# Fitting a helical minibinder to a histidine-containing protein

A surface that mixes exposed leucine and isoleucine with serine and threonine poses a double problem. A binder must cover the greasy side chains closely, yet it cannot cheaply bury the neighbouring hydroxyls and backbone groups without replacing their hydrogen bonds to water. The target here, a histidine-containing protein, presents such a site to a 65-residue minibinder.

Target sequence: MKIFRKCDNMIMINLDCLETASKLVSMCEKYKDQMDMDVIYGRYVIDACSILAVTSLVGNIVKIQANCNDNSSLQSLKNDIISIGGWVPIQFKKE

Starting binder: SDRAIARTLIRESAESMRKVPIKDMPDILAEFDAKLNKLDSKVAKPAKMRIAEIYLEIKKAKLAN

Predicted complex (target, then binder):
């Protein structure tokens, strides 16, 4: 059986302060017409473009998940988030 | 005016957040985010930033106790 995974769109960031949260929201807002972006922390799944929701998670390491079939836009988002301190986690394939 | 409404929403959000434990404060933020989204973005964005600052101040105060 051939397994093709859709674009794995997890980016991590340490929301250490309000400035970081504001920068993350600004980067995500650039792409709001192109993809859906969520910030995920435990049971919380919030709109990455909502400054108040993102601020509620300050003090934590969170992941950003984007739903996009366009790899160019996804790579651009990843690069922007990396530029403000994010990183792409190593993915482990299930066996 | 939108500016007067925003000042009232900032005050009300702070009052509401002071009354609840930290775990309930995100629900208050979501409520006020929805209210601010009805205002002109040039007024709403600074108000959201002010509420975000107040949230962190109140959270810090609650954690210190």
């Amino acid at each position: 059986m051939k397994i093709f995974r859709k674009c794995d769109n997890m980016i991590m960031i340490n929301l250490d302060c309000l400035e970081t949260a504001s920068k993350l929201v600004s980067m995500c807002e650039k792409y709001k017409d192109q993809m859906d972006m969520d910030v995920i922390y435990g049971r919380y799944v919030i709109d990455a473009c909502s400054i108040l929701a993102v601020t509620s998670l300050v003090g934590n390491i969170v992941k950003i998940q984007a739903n996009c079939n366009d790899n160019s836009s996804l790579q651009s988002l990843k690069n922007d988030i990396i530029s403000i301190g994010g990183w792409v986690p190593i993915q482990f394939k299930k066996e | 005016s939108d500016r007067a409404i925003a000042r009232t929403l900032i005050r009300e959000s702070a009052e509401s957040m002071r009354k609840v434990p930290i775990k309930d404060m995100p629900d208050i933020l979501a409520e006020f985010d929805a209210k601010l989204n009805k205002l002109d973005s040039k007024v709403a964005k600074p108000a959201k930033m002010r509420i975000a600052e107040i949230y962190l101040e109140i959270k810090k105060a609650k954690l210190a106790n």

Every structure and binding outcome below is computed, and nothing has been measured.

From the binder's second helix, Pro26, Leu29 and Asp33 reach a patch formed by target Leu52 and Ser56. From its third, Lys48, Met49, Ile51, Ala52 and Leu56 spread over target Leu18, Ile51, Leu52, Thr55 and Val58. Binder Tyr55 and Lys59 hydrogen-bond to the target backbone. Each variant is made from, and compared with, the working design, meaning the best so far. Mutations always refer to the binder.

## Variant 1: p.Pro26Thr, p.Lys45Tyr and p.Leu56Val

The combined p.Pro26Thr, p.Lys45Tyr and p.Leu56Val change is predicted to hurt binding severely. Beforehand, binder Pro26 rests on target Ser56, binder Lys45 grazes target Glu29, and binder Leu56 covers target Leu18, Thr55 and Val58. The shorter valine may leave that patch exposed, but the variant cannot be placed reliably, and any of the mutations could be responsible.

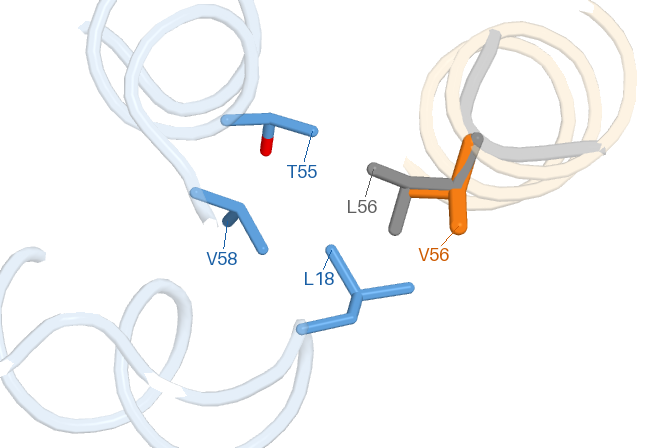
p.Leu56Val, with the old side chain in gray, the new one in orange, and target Leu18, Thr55 and Val58 in blue. Throughout, dashed lines are the polar contacts of just the one model drawn; some don't hold up in repeat predictions, and the text doesn't count them.

## Variant 2: p.Met49Ile, p.Ile51Tyr and p.Glu53Phe

After p.Met49Ile, p.Ile51Tyr and p.Glu53Phe, the binder is expected to hold the target far more loosely than the working design does. Originally, binder Met49 lies against target Leu18 and Ile51, binder Ile51 meets target Leu52, and binder Glu53 skims target Leu18. Added branching and rings could crowd this face, though no dependable complex emerges to single out a cause.

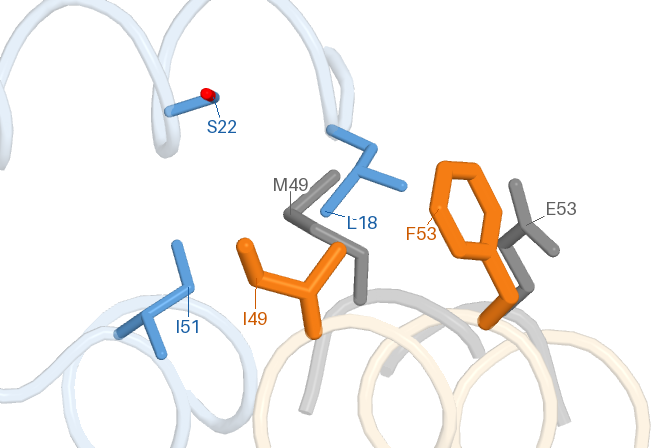
p.Met49Ile and p.Glu53Phe beside target Leu18, Ser22 and Ile51.

## Variant 3: p.Ala52Val

Applied to the working design, p.Ala52Val strongly disfavors predicted binding. The alanine's methyl group nestles against target Leu18 and Thr55, whereas valine leaves the binder's position uncertain. There is probably too little room for a branched side chain.

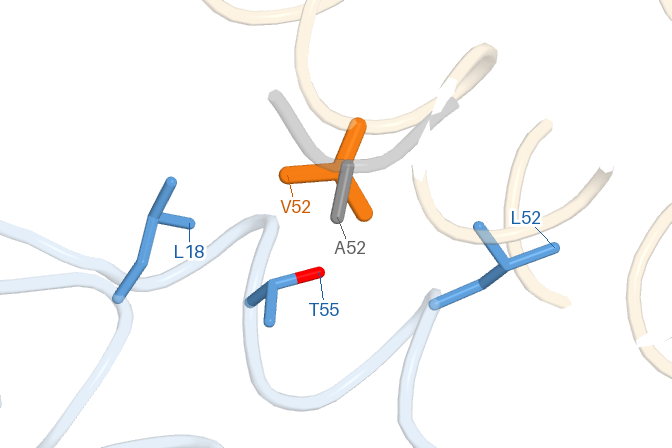
p.Ala52Val among target Leu18, Leu52 and Thr55.

## Variant 4: p.Ala52Gly

With p.Ala52Gly, computed binding worsens sharply. Glycine removes the methyl that meets target Leu18 and Thr55, and no convincing bound arrangement remains. It also tends to destabilize helices. Taken with the valine result, this suggests that alanine both fills a small space and steadies the helix.

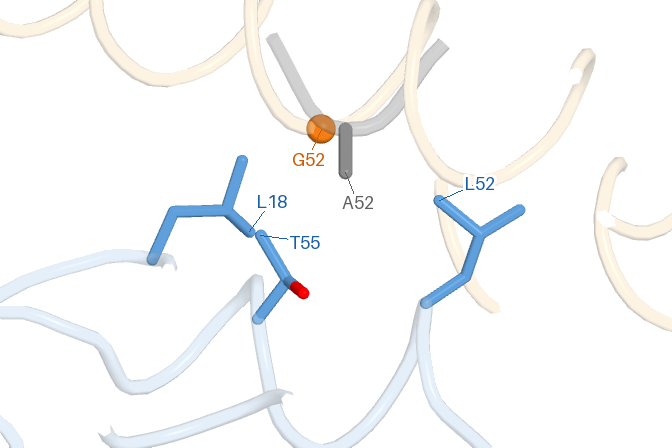
p.Ala52Gly among target Leu18, Leu52 and Thr55.

## Variant 5: p.Asp33Val

Modelled binding by the p.Asp33Val variant trails that of the working design by a wide margin. Binder Asp33 touches target Leu52, so a nonpolar replacement might seem suitable, yet the variant finds no clear placement. With target Ser50 nearby, the position may need a hydrogen-bond acceptor.

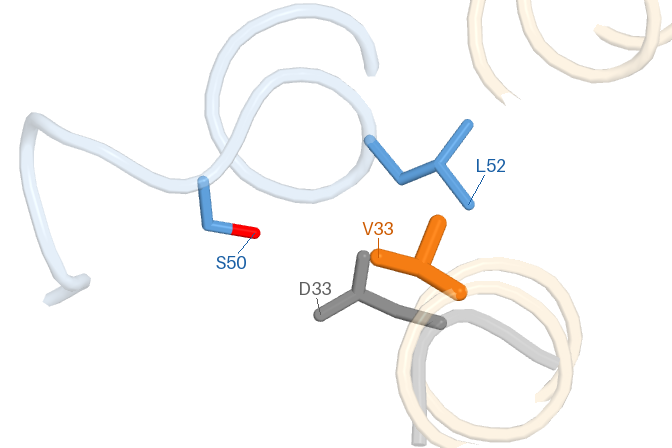
p.Asp33Val laid onto the earlier design's pose, near target Ser50 and Leu52.

## Variant 6: p.Leu29Val

The p.Leu29Val change is predicted to help binding. Valine keeps leucine's contacts with target Leu52 and Ser56. Elsewhere, binder Asp27 gains a salt bridge to target Arg43 and binder Ala52 reaches target Leu52, while binder Pro26 and Lys48 part from target Ser56 and Ile51, respectively. The smaller side chain may let the helices settle differently. This variant becomes the working design.

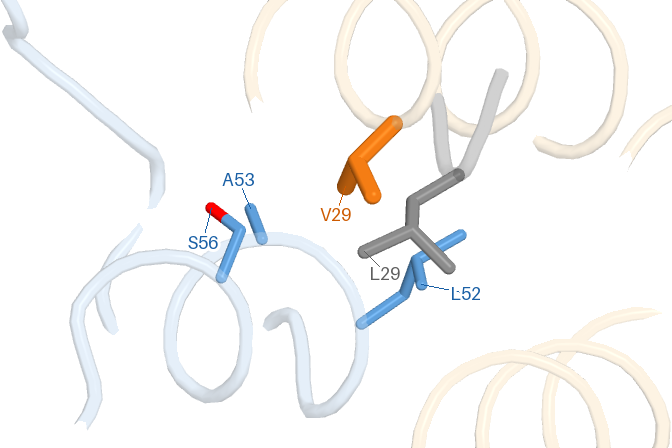
p.Leu29Val facing target Leu52, Ala53 and Ser56.

## Variant 7: p.Val29Gly

After p.Val29Gly, the modelled binder grips the target more loosely than the working design does. Glycine only brushes target Leu52, Ala53 and Ser56. Contacts appear elsewhere, including a backbone hydrogen bond from binder Lys23 to target Tyr44, but the salt bridges to target Arg43 and Glu29 disappear. Some nonpolar bulk seems necessary here, and Val29 stays.

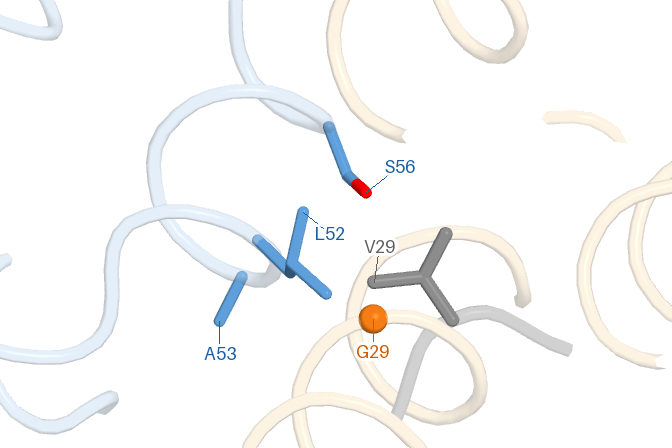
p.Val29Gly facing target Leu52, Ala53 and Ser56.

## Variant 8: p.Ser13Ala, p.Val29Leu and p.Asp33Glu

Applied together, p.Ser13Ala, p.Val29Leu and p.Asp33Glu favor predicted binding. Binder position 13 has no lasting target contact in either form, and the restored Leu29 covers target Leu52 and Ser56 as valine does. Binder Glu33 retains aspartate's hydrogen bond to target Ser50 and its contact with target Leu52. It also leans on that serine and hydrogen-bonds to the backbone of target Ile51, although the salt bridge to target Arg43 is lost elsewhere.

Glutamate's extra methylene plausibly brings the carboxylate within reach of the backbone, but its contribution is not isolated. All three mutations are carried forward.

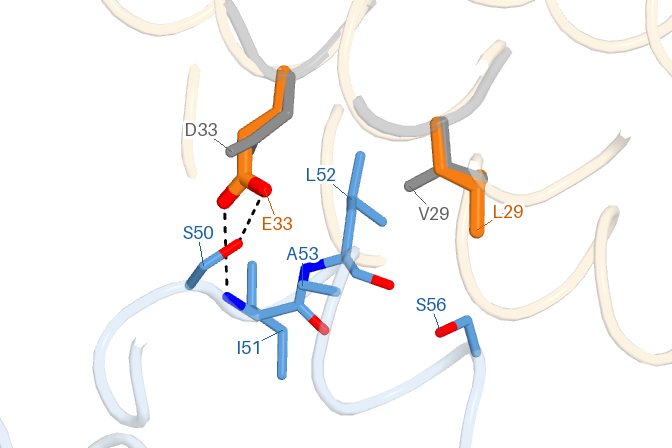
p.Asp33Glu and p.Val29Leu, with the old binder laid onto the new pose, beside target Ser50, Ile51, Leu52 and Ser56.

## Variant 9: p.Lys38Gly

With p.Lys38Gly, computed binding improves. Neither lysine nor glycine at this second-helix position touches the target consistently, so the contacts do not explain the gain. Gly38 joins the working design.

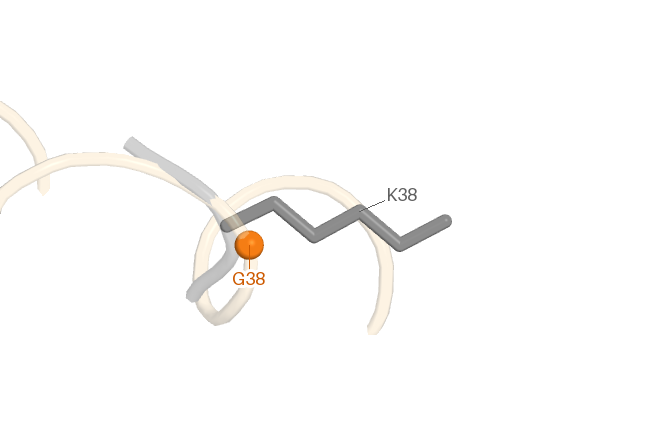
p.Lys38Gly, with no target residue close enough to draw.

## Variant 10: p.Glu33Lys, p.Glu53Asp and p.Tyr55Phe

Predicted binding by the p.Glu33Lys, p.Glu53Asp and p.Tyr55Phe variant falls far behind that of the working design. Lysine reverses the charge of a group that now hydrogen-bonds to target Ser50 and the backbone of target Ile51 and Leu52. Phenylalanine lacks tyrosine's hydroxyl for bonding to the target Ser56 backbone, and aspartate shortens a side chain that scarcely reaches target Leu18. The complex is uncertain, and these effects cannot be separated.

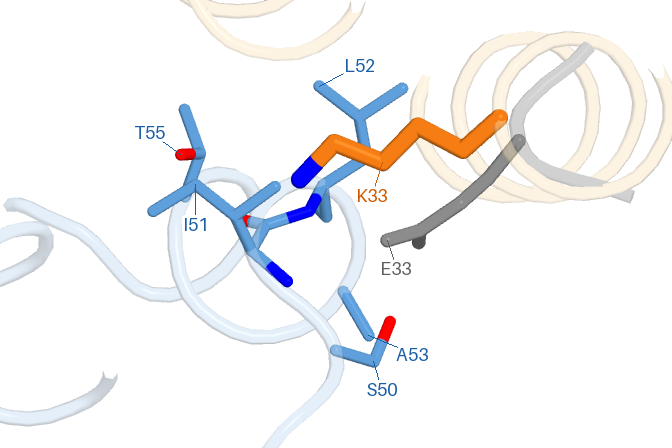
p.Glu33Lys laid onto the earlier design's pose, near target Ser50, Ile51 and Leu52.

## Variant 11: p.Ala52Asp

The p.Ala52Asp change is expected to hurt binding greatly. A carboxylate replaces the methyl against target Leu18 and Thr55, and no trustworthy pose results. The cost of burying a charge probably adds to that of crowding.

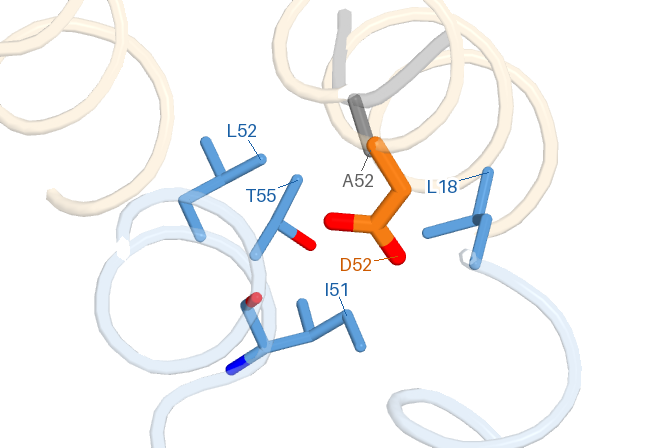
p.Ala52Asp laid onto the earlier design's pose, among target Leu18, Ile51, Leu52 and Thr55.

## Variant 12: p.Lys48His

After p.Lys48His, the binder's predicted hold is much looser than the working design's. Histidine keeps lysine's contact with target Ile51 and adds target Leu52. However, binder Glu33 no longer presses against target Ser50 or bonds to the target Ile51 backbone. The ring may gain local contact at the expense of that polar anchor.

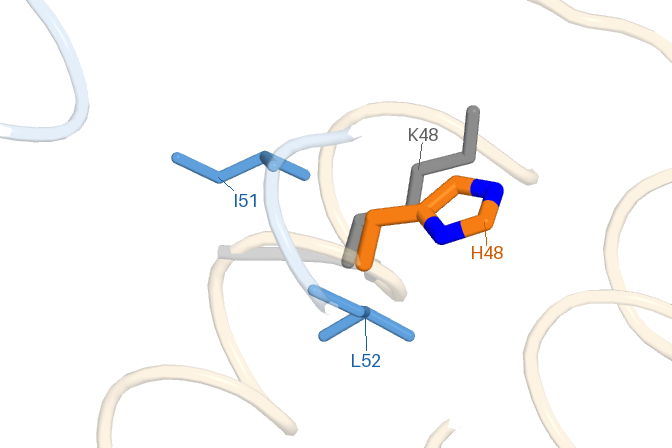
p.Lys48His beside target Ile51 and Leu52.

## Variant 13: p.Met49Phe

Introduced into the working design, p.Met49Phe disfavors modelled binding. Methionine lies across target Leu18 and Ile51, whereas phenylalanine meets target Ser22 instead. A flexible chain seems to follow this nonpolar surface better than a rigid ring can.

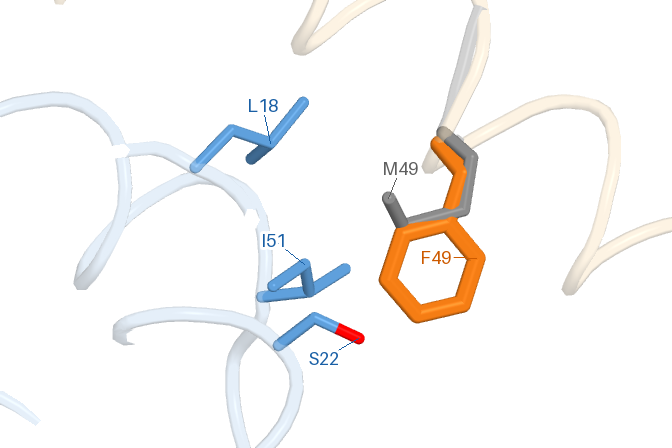
p.Met49Phe with target Leu18, Ser22 and Ile51.

## Variant 14: p.Leu29Ile, p.Ala52Gly and p.Glu53Ile

With p.Leu29Ile, p.Ala52Gly and p.Glu53Ile, predicted binding worsens greatly. The mutations reshape the side chain on target Leu52 and Ser56, remove the methyl on target Leu18 and Thr55, and replace a glutamate at the rim. The resulting geometry is unreliable. Glycine alone is damaging in variant 4 and could suffice here, though the isoleucines may contribute.

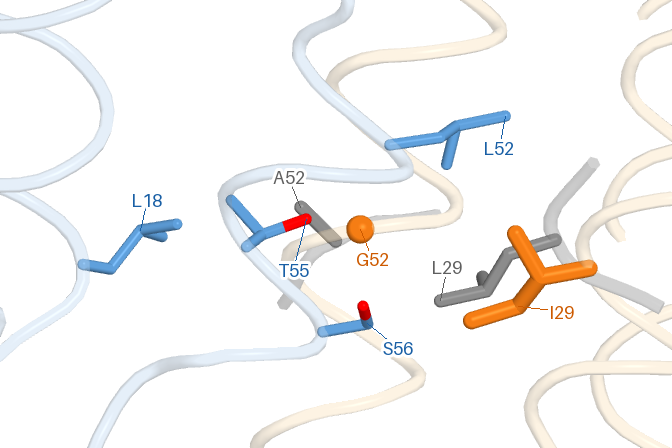
p.Ala52Gly and p.Leu29Ile with target Leu18, Leu52, Thr55 and Ser56.

## Variant 15: p.Glu33Asn

Computed binding by the p.Glu33Asn variant lags far behind that of the working design. The binder no longer docks convincingly. Being shorter and uncharged, asparagine probably cannot reproduce glutamate's bonds to target Ser50 and the adjoining backbone, so polarity alone appears insufficient.

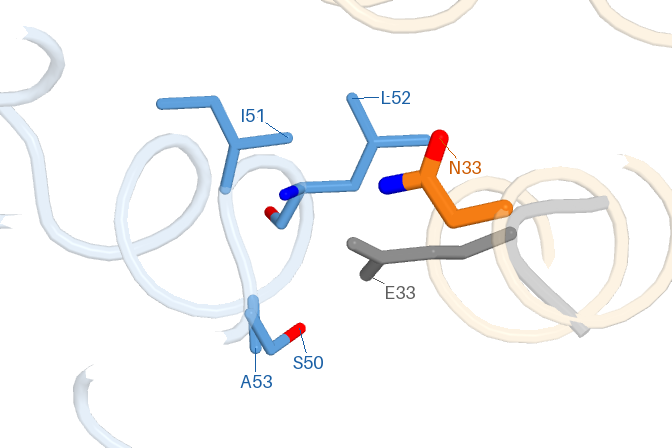
p.Glu33Asn laid onto the earlier design's pose, near target Ser50, Ile51, Leu52 and Ala53.

## Variant 16: p.Ile51Leu

The p.Ile51Leu change hurts predicted binding badly. Either isomer touches target Leu52, but with leucine, binder Lys48 also meets that residue, while binder Glu33 loses its close fit against target Ser50 and its bond to the target Ile51 backbone. The resemblance to variant 12 suggests that even moving a methyl branch can disturb the anchor on the neighbouring helix.

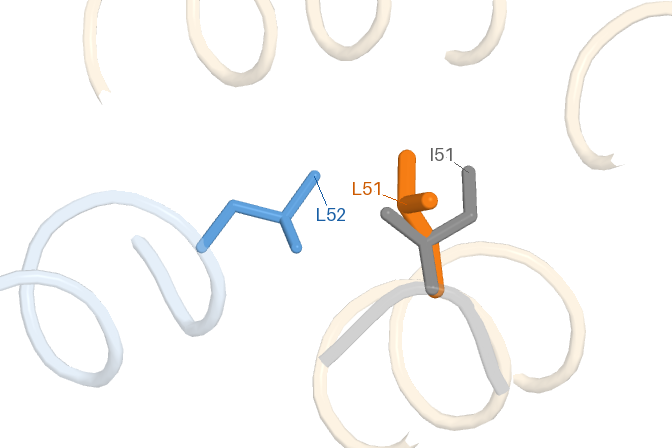
p.Ile51Leu against target Leu52.

## Variant 17: p.Ala52Leu

After p.Ala52Leu, the binder is predicted to hold on far more weakly than the working design does. Alanine's snug contact with target Leu18 and Thr55 gives way to an ill-defined complex. Leucine is nonpolar and suits helices, which leaves size as the likeliest obstacle.

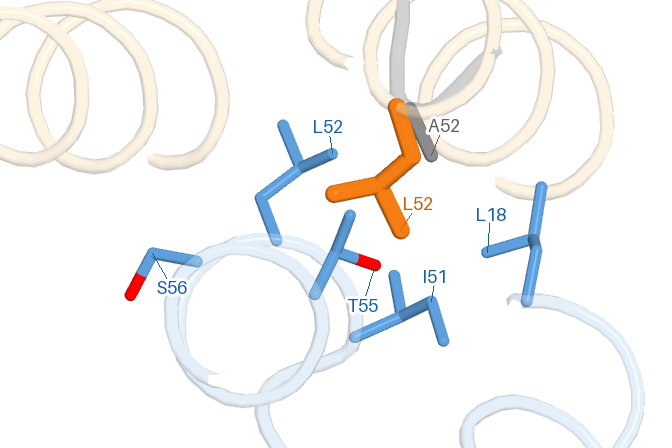
p.Ala52Leu laid onto the earlier design's pose, among target Leu18, Ile51, Leu52 and Thr55.

## Variant 18: p.Tyr55Arg

Applied to the working design, p.Tyr55Arg heavily disfavors computed binding. Tyrosine lies over target Thr55 and Ser56 and hydrogen-bonds to the latter's backbone, while arginine yields no credible pose. Arginine can also donate hydrogen bonds, so the missing ring or the added charge may be the trouble.

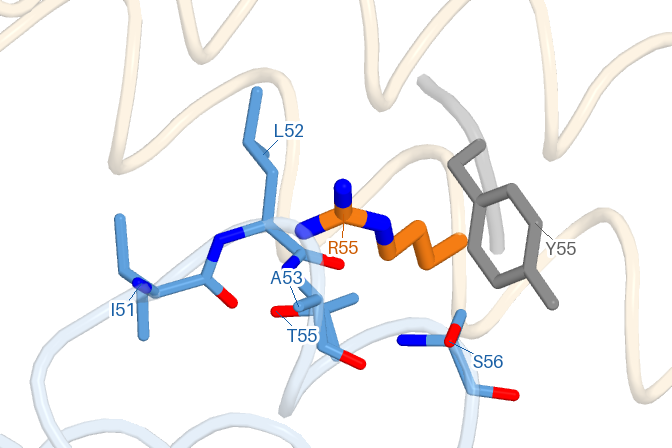
p.Tyr55Arg laid onto the earlier design's pose, near target Leu52, Thr55 and Ser56.

## Variant 19: p.Glu53Trp

With p.Glu53Trp, modelled binding worsens. Tryptophan settles against target Leu18, which glutamate hardly reaches. The contacts do not account for the decline, a reminder that covering more surface need not improve a design.

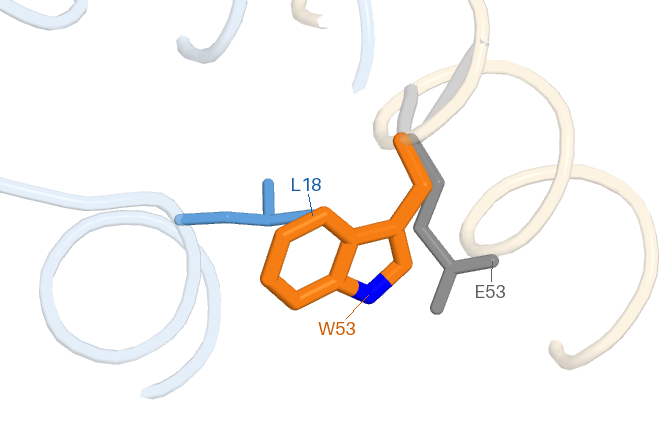
p.Glu53Trp beside target Leu18.

## The resulting design

The best design overall is variant 9, which differs from the start by p.Ser13Ala, p.Asp33Glu and p.Lys38Gly. Its predicted binding is far better than the starting binder's, and its interface is modelled with confidence.

Final binder: SDRAIARTLIREAAESMRKVPIKDMPDILAEFEAKLNGLDSKVAKPAKMRIAEIYLEIKKAKLAN

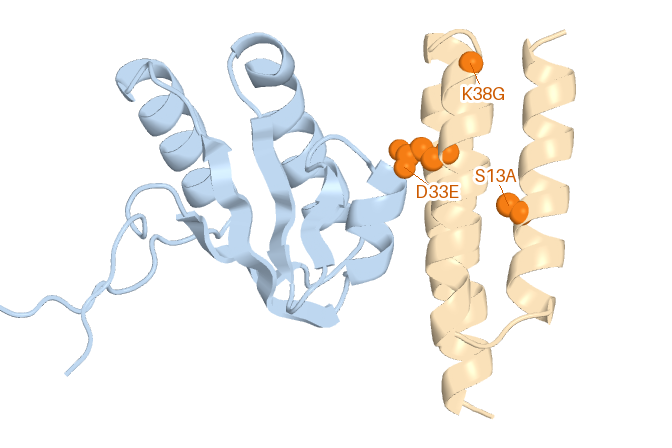
The whole final complex, with the target in pale blue, the binder in pale orange, and side chains that differ from the start as orange spheres.

## What this target wants from a binder

The predictions favor a closely fitted nonpolar face flanked by hydrogen bonds to the target backbone. At binder position 33 they favor a carboxylate, with glutamate reaching target Ser50 and the backbone of target Ile51 and Leu52. At binder position 55 they favor tyrosine, which offers target Thr55 and Ser56 a ring and a hydroxyl.

Between these anchors, binder Ala52 fares much better than any smaller, larger or charged replacement tried. Binder Met49 and Leu56 supply aliphatic cover around target Leu18, and binder Pro26 rests on target Ser56. Binder position 29 accepts leucine or valine against target Leu52 and Ser56. Binder Lys48 and Ile51 are best retained, since the substitutions tried there cost Glu33 part of its hold. Binder Ala13 and Gly38 lie outside the interface, and only the glycine's predicted benefit is shown on its own.

In the binder, the predictions argue against removing the charge at 33, stripping the side chain from 29, putting arginine at 55, or adding rings at 48, 49 or 53. Above all, they favor keeping alanine at 52 and preserving the hydrogen bonds on either side.